Researcher: The target is the ribonuclease P protein component.

Target sequence: MNSIHRLKDNRDFQKVFQKGKSFANRYLVLYHAPNQLDHYRVGFSVSKKVGNAVVRNRVKRYLREAVRAEGPDPSLPVDFVIIARPSSAGLDFDGFRKNLVHLLMKTGYIKKESRVNK

Starting binder sequence: EEEFVELSPEITRELAKRQDNPEAAKEFLRSQGFDIDAAPDLSDYEFDGDDDNPATMLFLYFIIYVIDLMFRKKKKLLQ

Computed backbone of the complex, before any changes:
């Protein structure tokens, strides 16, 4: 695992959905719940209406890279599930990064400004 | 300011409890005032995710539909 711990077990997804809280914007849904580990984990799900398998795999890659770039402290004991809504089909990497930051800030787990241009 | 919604933890929790029983999930949503009978076909909301369990797909279907309704309602109030 290149630097992101993945949430893949159905039981872990269930715990996040049952115990967790969520925020949604136009493009993404972010679930989050405490875990009992010493690091955060992330699960991804992409609506099939986003596109074909090639497009959906690209979206998953963009989300993984966005988490790698903008994710919270590696030691945060929280599980996340990130869901790409159909409207996200046209976003590029910066679009996914910006919208993930928006939701992460609503949770309070990151405190970075929303600067999108450098 | 970017638009967002916060989904009720109670609705999420109750849908998760009913993730393998679509009729029970629909009944719960009706009791909460959602027009679930107008919801699109399940095939229109399939997901390609890290968890490929069918129950997770059903849960996400209902969650995404509820979120869509919340944004639609919020947009209507701003008009």

Modeller: All structures and binding effects here are computational predictions, not experimental measurements.

Researcher: Do the binder mutations Glu46Thr, Leu60His, Ile64Val and Phe71Val together leave binding intact?

Modeller: No, they severely impair predicted binding. Originally, Glu46 forms a salt bridge with target Lys48. In the binder's third helix, Leu60 rests on target Phe17 and Ile83, Phe71 meets target Ala24, Asn25 and Arg85, and Ile64 makes little contact. The mutant has no reliable placement. A polar histidine against hydrophobic residues may be costly, but its effect isn't isolated.

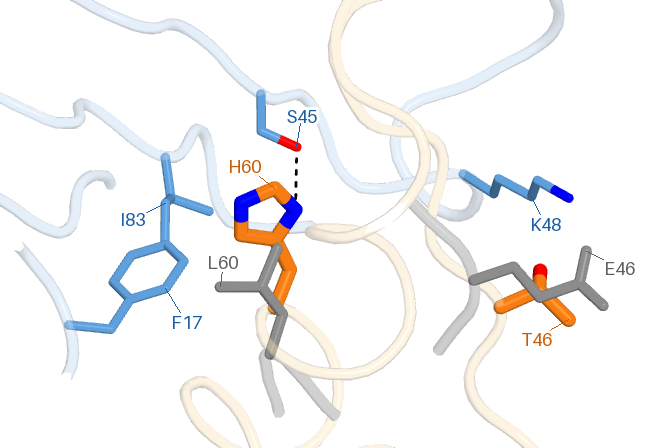
Glu46Thr and Leu60His near target Phe17, Lys48 and Ile83, with old side chains gray, new ones orange and target residues blue. In every panel, a dashed line is a polar contact in that particular model; the text counts only contacts that most of the models share.

Researcher: Should the combination of Glu2Thr, Phe4Glu, Ala16Asn and Phe71Asp be avoided?

Modeller: Yes, predicted binding drops sharply. Glu2 normally hydrogen-bonds to target His102, Phe4 lies against target Phe23 and Lys106, and Ala16 touches target Gln18. The new contacts are uncertain, but turning the rings at 4 and 71 into acids plausibly sacrifices useful packing.

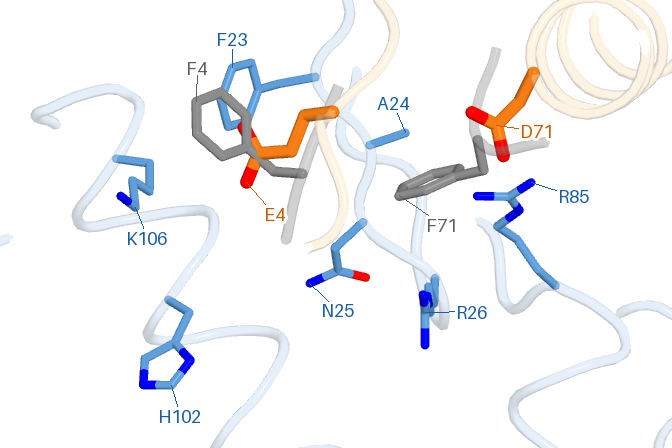
Phe4Glu and Phe71Asp with target Phe23, Ala24, Asn25, Arg85 and Lys106.

Researcher: Would Val5Ala with Asp50Ser hurt the binder's grip?

Modeller: Yes, it is predicted to weaken it greatly. Both sit in loops. Val5 pairs its backbone with target Ala24, while Asp50 forms a salt bridge with target Arg6 and hydrogen-bonds to the backbone of target Phe44. Serine cannot keep that salt bridge, but without a dependable model of the complex, the cause stays open.

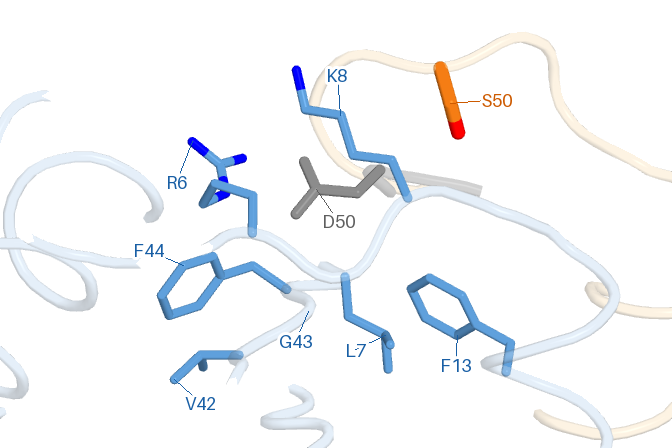
Asp50Ser laid onto the earlier design's pose, near target Arg6, Phe13 and Phe44.

Researcher: Might the Ala16Met mutant be expected to bind more poorly?

Modeller: No, it is expected to bind better. In the first helix, alanine touches target Gln18, whereas methionine reaches target Gln14 and Phe17. Its long, flexible, nonpolar side chain probably suits that aromatic surface, although binder Ile63 eases off target Tyr31. This becomes the working design.

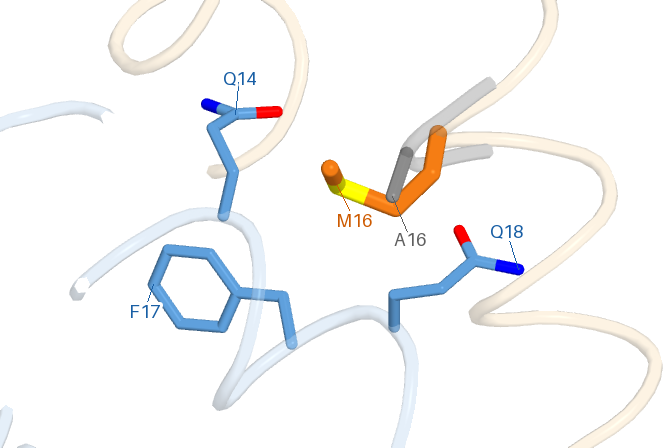
Ala16Met beside target Gln14, Phe17 and Gln18.

Researcher: True or false: adding Asp51Gln and Ile63Met makes a weaker binder.

Modeller: True, it is predicted to be much weaker. Loop residue Asp51 hydrogen-bonds to target Asn10 and touches target Phe13, while Ile63 only grazes target Tyr31. The mutant cannot be placed with confidence. A longer, uncharged glutamine might upset the loop, but methionine could also be responsible.

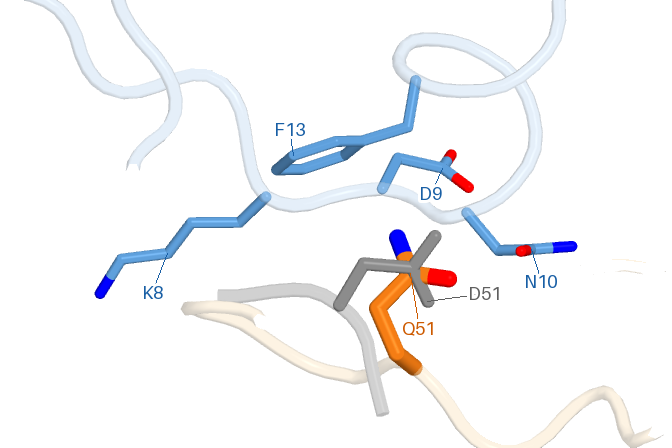
Asp51Gln with target Lys8, Asp9, Asn10 and Phe13.

Researcher: Gain, loss or no change from Phe4Tyr?

Modeller: Essentially no change is predicted. Either ring at this loop position lies against target Phe23 and Lys106, so the hydroxyl seems to add little. The working design keeps phenylalanine.

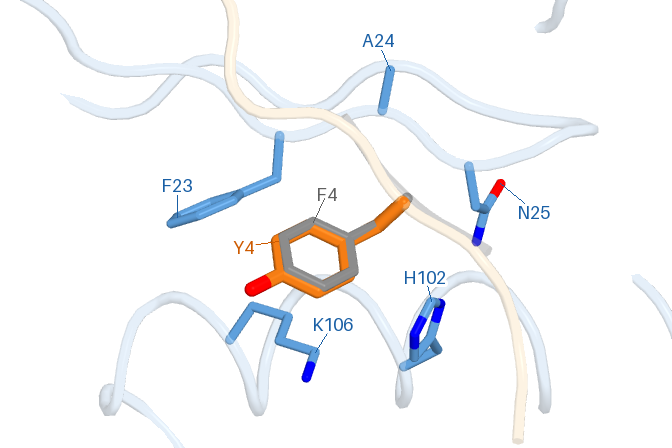
Phe4Tyr beside target Phe23 and Lys106.

Researcher: Do Glu2Gln, Glu3Thr, Leu7Trp and Gln19His leave binding intact?

Modeller: No, modelled binding is badly impaired. Of these loop residues, Glu2 touches target His102 and Gln19 hydrogen-bonds to target Gln14. Glu3 is peripheral, and Leu7 just brushes target Ser22 and Tyr31. Tryptophan may be too bulky there, or histidine may lose the hydrogen bond, but there is no trustworthy structure to decide.

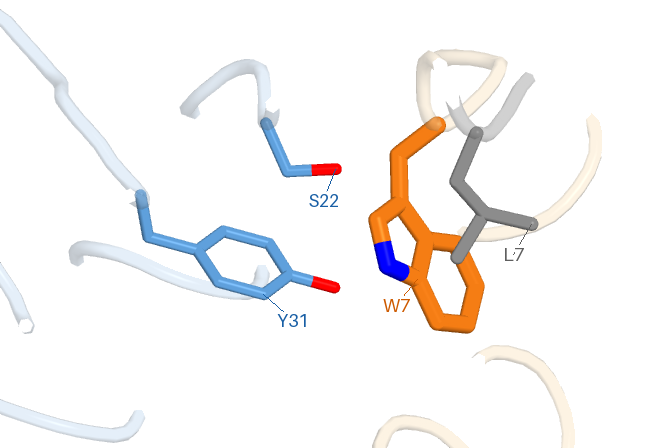
Leu7Trp near target Ser22 and Tyr31.

Researcher: Should Leu7Ile with Thr12Asn be avoided?

Modeller: No, the pair boosts predicted binding and joins the working design. Isoleucine makes the same glancing contacts as leucine. In the first helix, Asn12 keeps threonine's hydrogen bond to target Tyr31 and adds one to the backbone of target Phe17. The amide's longer reach is a plausible explanation, though neither mutation appears alone. Binder Thr56 and Phe59 also settle against target Phe17 and Tyr31, respectively.

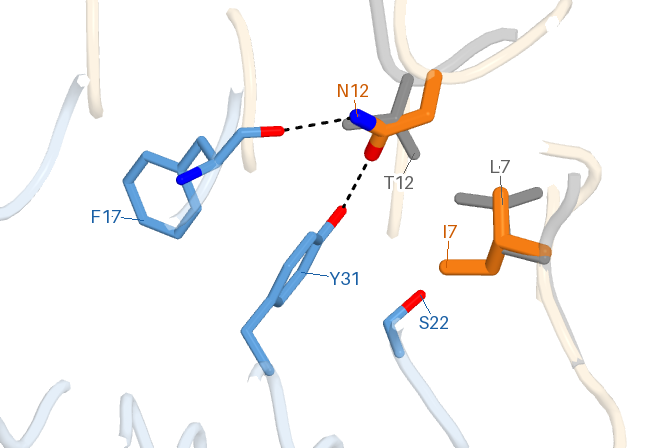
Thr12Asn and Leu7Ile with target Phe17, Ser22 and Tyr31.

Researcher: Would Ile64Asp hurt the binder's grip?

Modeller: No, binding is predicted to hold steady. Isoleucine skims target Val29, Ile83 and Arg85 from the third helix. Aspartate forms a salt bridge with that arginine and touches target Pro86, but binder Asp68 loses its own bridge to the same arginine. This looks like an even trade, and the working design stays as it is.

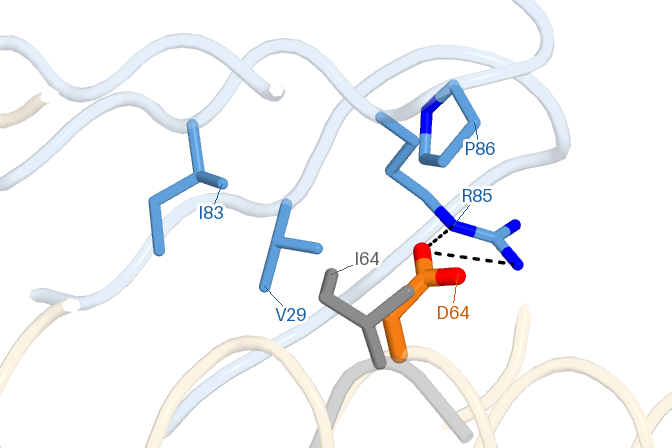
Ile64Asp among target Val29, Ile83, Arg85 and Pro86.

Researcher: Might a mutant with Asn53Ser and Ile67Asp bind more poorly?

Modeller: Yes, far poorer binding is expected. Loop residue Asn53 touches target Asn10, and Ile67, in the third helix, covers target Ala24 and Val29. No convincing complex emerges. Putting a charge on that nonpolar patch is a likely penalty, though the serine may contribute.

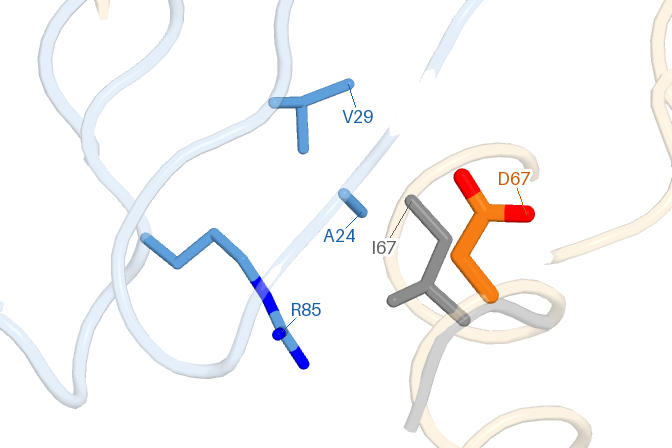
Ile67Asp laid onto the earlier design's pose, near target Ala24, Val29 and Arg85.

Researcher: True or false: Glu1Gln, Phe4Tyr, Asp50Val and Ile67Val together weaken the binder.

Modeller: False, predicted binding strengthens, and all four are carried forward. Position 1 has no stable contact either way, Tyr4 keeps the ring's partners, and Val67 holds target Ala24 while letting go of target Val29. Val50 gives up the bonds to target Arg6 and Phe44 and lies against target Asp9, Asn10 and Phe13.

Meanwhile, backbone pairing with target Lys48 passes from binder Glu46 to Asp44, suggesting that the binder's strand slides by two residues. No single mutation can take the credit, but aspartate at 50 is evidently dispensable here.

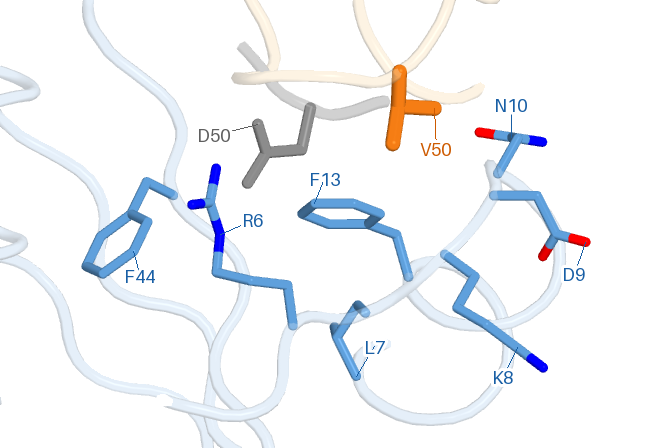
Asp50Val with target Arg6, Asp9, Asn10, Phe13 and Phe44.

Researcher: Gain, loss or no change from Glu3Arg, Tyr4His, Gln19Ser and Phe59Ile?

Modeller: A large predicted loss. Glu3 hardly engages, but Tyr4 meets target Phe23 and Lys106, Gln19 bonds to target Gln14, and Phe59 in the third helix covers target Phe17 and Tyr31. Smaller side chains may fall short of these partners, although the mutant's placement is too uncertain to tell.

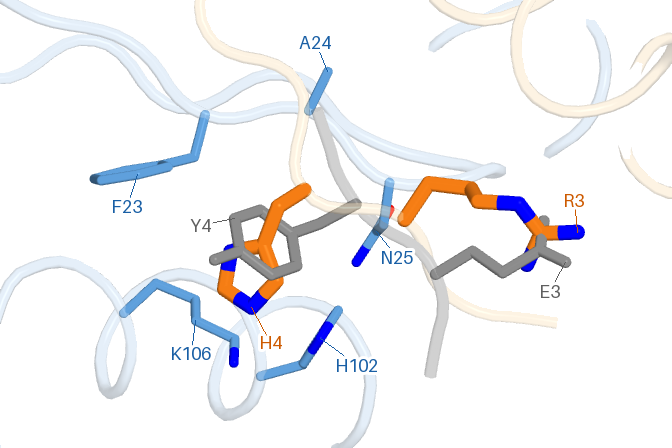
Tyr4His and Glu3Arg laid onto the earlier design's pose, near target Phe23, His102 and Lys106.

Researcher: Does Pro54Thr leave binding intact?

Modeller: No, computed binding is far worse. Neither residue makes a lasting contact with the target, and binder Phe71 even gains one with target Arg85, so the contacts don't explain it. Proline may help shape the start of the third helix.

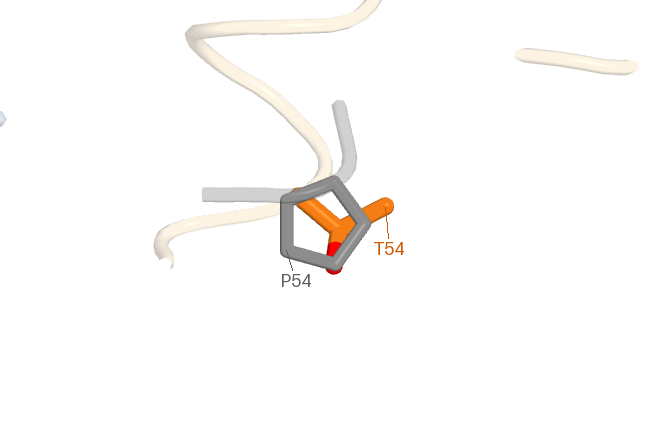
Pro54Thr, with no target residue close enough to be drawn.

Researcher: Should Asn12Asp, Phe47Tyr, Leu60Trp and Phe71Thr be avoided as a set?

Modeller: Yes, predicted binding falls steeply, leaving no clear bound arrangement. Aspartate cannot donate Asn12's hydrogen bond to the target backbone, and tryptophan may crowd Leu60's place on target Phe17 and Ile83. Phe47's contacts with target Phe13 and Ser45, and Phe71's with target Ala24 and Asn25, could suffer too. These effects can't be separated.

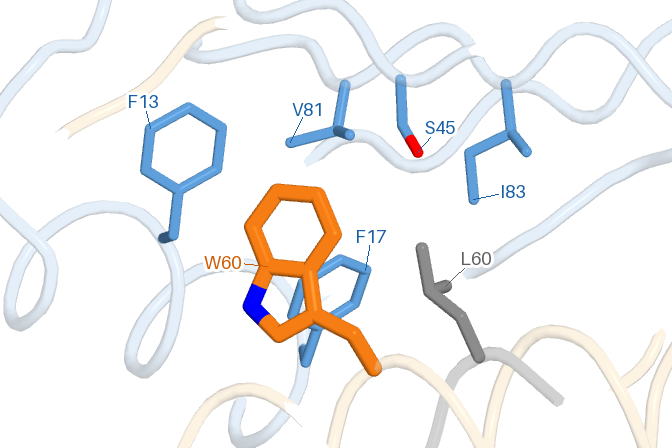
Leu60Trp among target Phe13, Phe17, Ser45, Val81 and Ile83.

Researcher: Would Glu2Pro hurt the binder's grip?

Modeller: No, modelled binding stays about level. Both residues touch target His102, so this loop position seems not to need a charge. The working design retains glutamate.

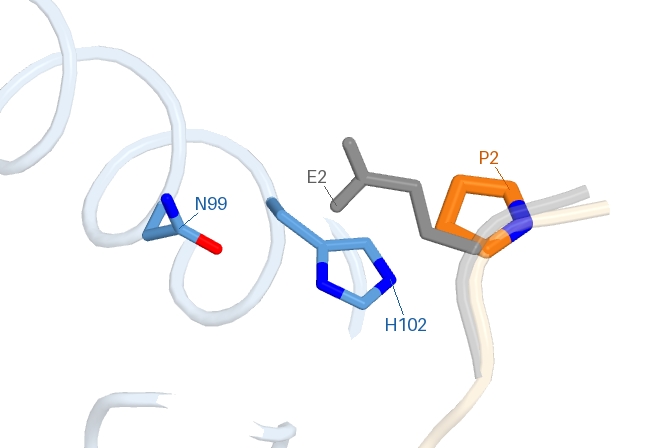
Glu2Pro near target Asn99 and His102.

Researcher: Might Tyr45Trp, Asp51Pro, Ile63Val and Ile64Asp together give poorer binding?

Modeller: No, better binding is predicted, and this becomes the working design. On the strand, Trp45 covers target Val46, Ser47 and Ile83 as tyrosine does, perhaps more fully with its larger ring. Position 51 has no steady contact before or after, and 63 stays marginal. Asp64 exchanges packing against target Val29 for a salt bridge with target Arg85. That mutation is neutral alone in an earlier design, so the gain may depend on its companions or the changed setting.

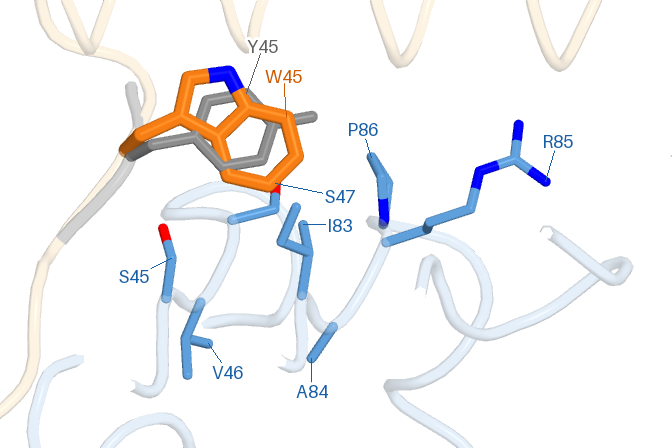
Tyr45Trp beside target Val46, Ser47 and Ile83.

Researcher: True or false: Phe47Leu makes a weaker binder.

Modeller: False, predicted binding barely shifts. Leucine keeps this strand position's contacts with target Phe13 and Ser45, suggesting that a nonpolar side chain suffices without a ring. The mutation isn't carried forward.

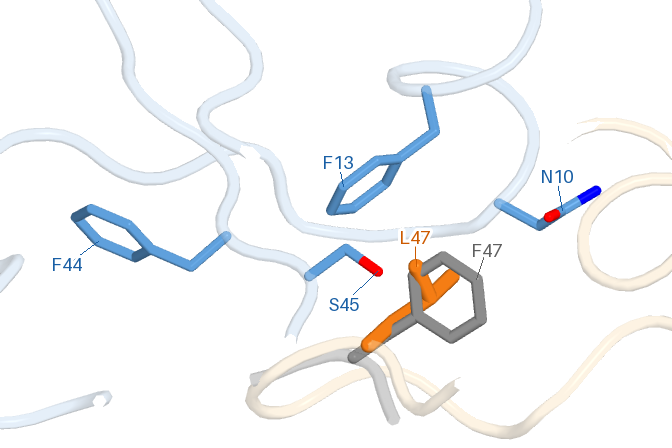
Phe47Leu with target Asn10, Phe13, Phe44 and Ser45.

Researcher: Which design is best overall?

Modeller: The one carrying Glu1Gln, Phe4Tyr, Leu7Ile, Thr12Asn, Ala16Met, Tyr45Trp, Asp50Val, Asp51Pro, Ile63Val, Ile64Asp and Ile67Val. It is predicted to bind far better than the starting binder, with a confidently modelled interface.

Final sequence: QEEYVEISPEINRELMKRQDNPEAAKEFLRSQGFDIDAAPDLSDWEFDGVPDNPATMLFLYFVDYVVDLMFRKKKKLLQ

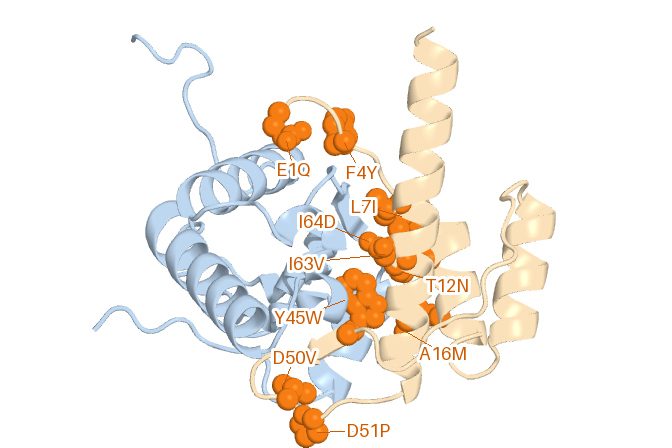
The whole final complex, with the target pale blue, the binder pale orange and side chains that differ from the start as orange spheres.

Researcher: What does this target want from a binder?

Modeller: The predictions favor nonpolar cover for target Phe17, Tyr31 and Ile83, supplied by binder Met16, Trp45, Phe59 and Leu60. Only Met16 has its benefit shown by a single mutation. Hydrogen bonds surround this patch, from binder Asn12 to target Tyr31 and the Phe17 backbone, and from binder Gln19 and Thr56 to target Gln14.

They also favor an acidic strand segment, in which binder Asp44, Glu46 and Asp48 pair with the target's backbone and form salt bridges to its Arg6, Lys49, Arg56, Lys60 and Arg64. Binder position 47 accepts phenylalanine or leucine. Elsewhere, they favor phenylalanine or tyrosine at 4 against target Phe23, backbone pairing from Val5 to target Ala24, nonpolar residues at 67 and 71, and an acid within reach of target Arg85.

The clearest thing to avoid is Pro54Thr, despite its lack of target contact. With less certainty, because those mutations come in groups, the predictions disfavor acids at 4, 67 and 71, histidine or tryptophan at 60, and giving up the ring at 59.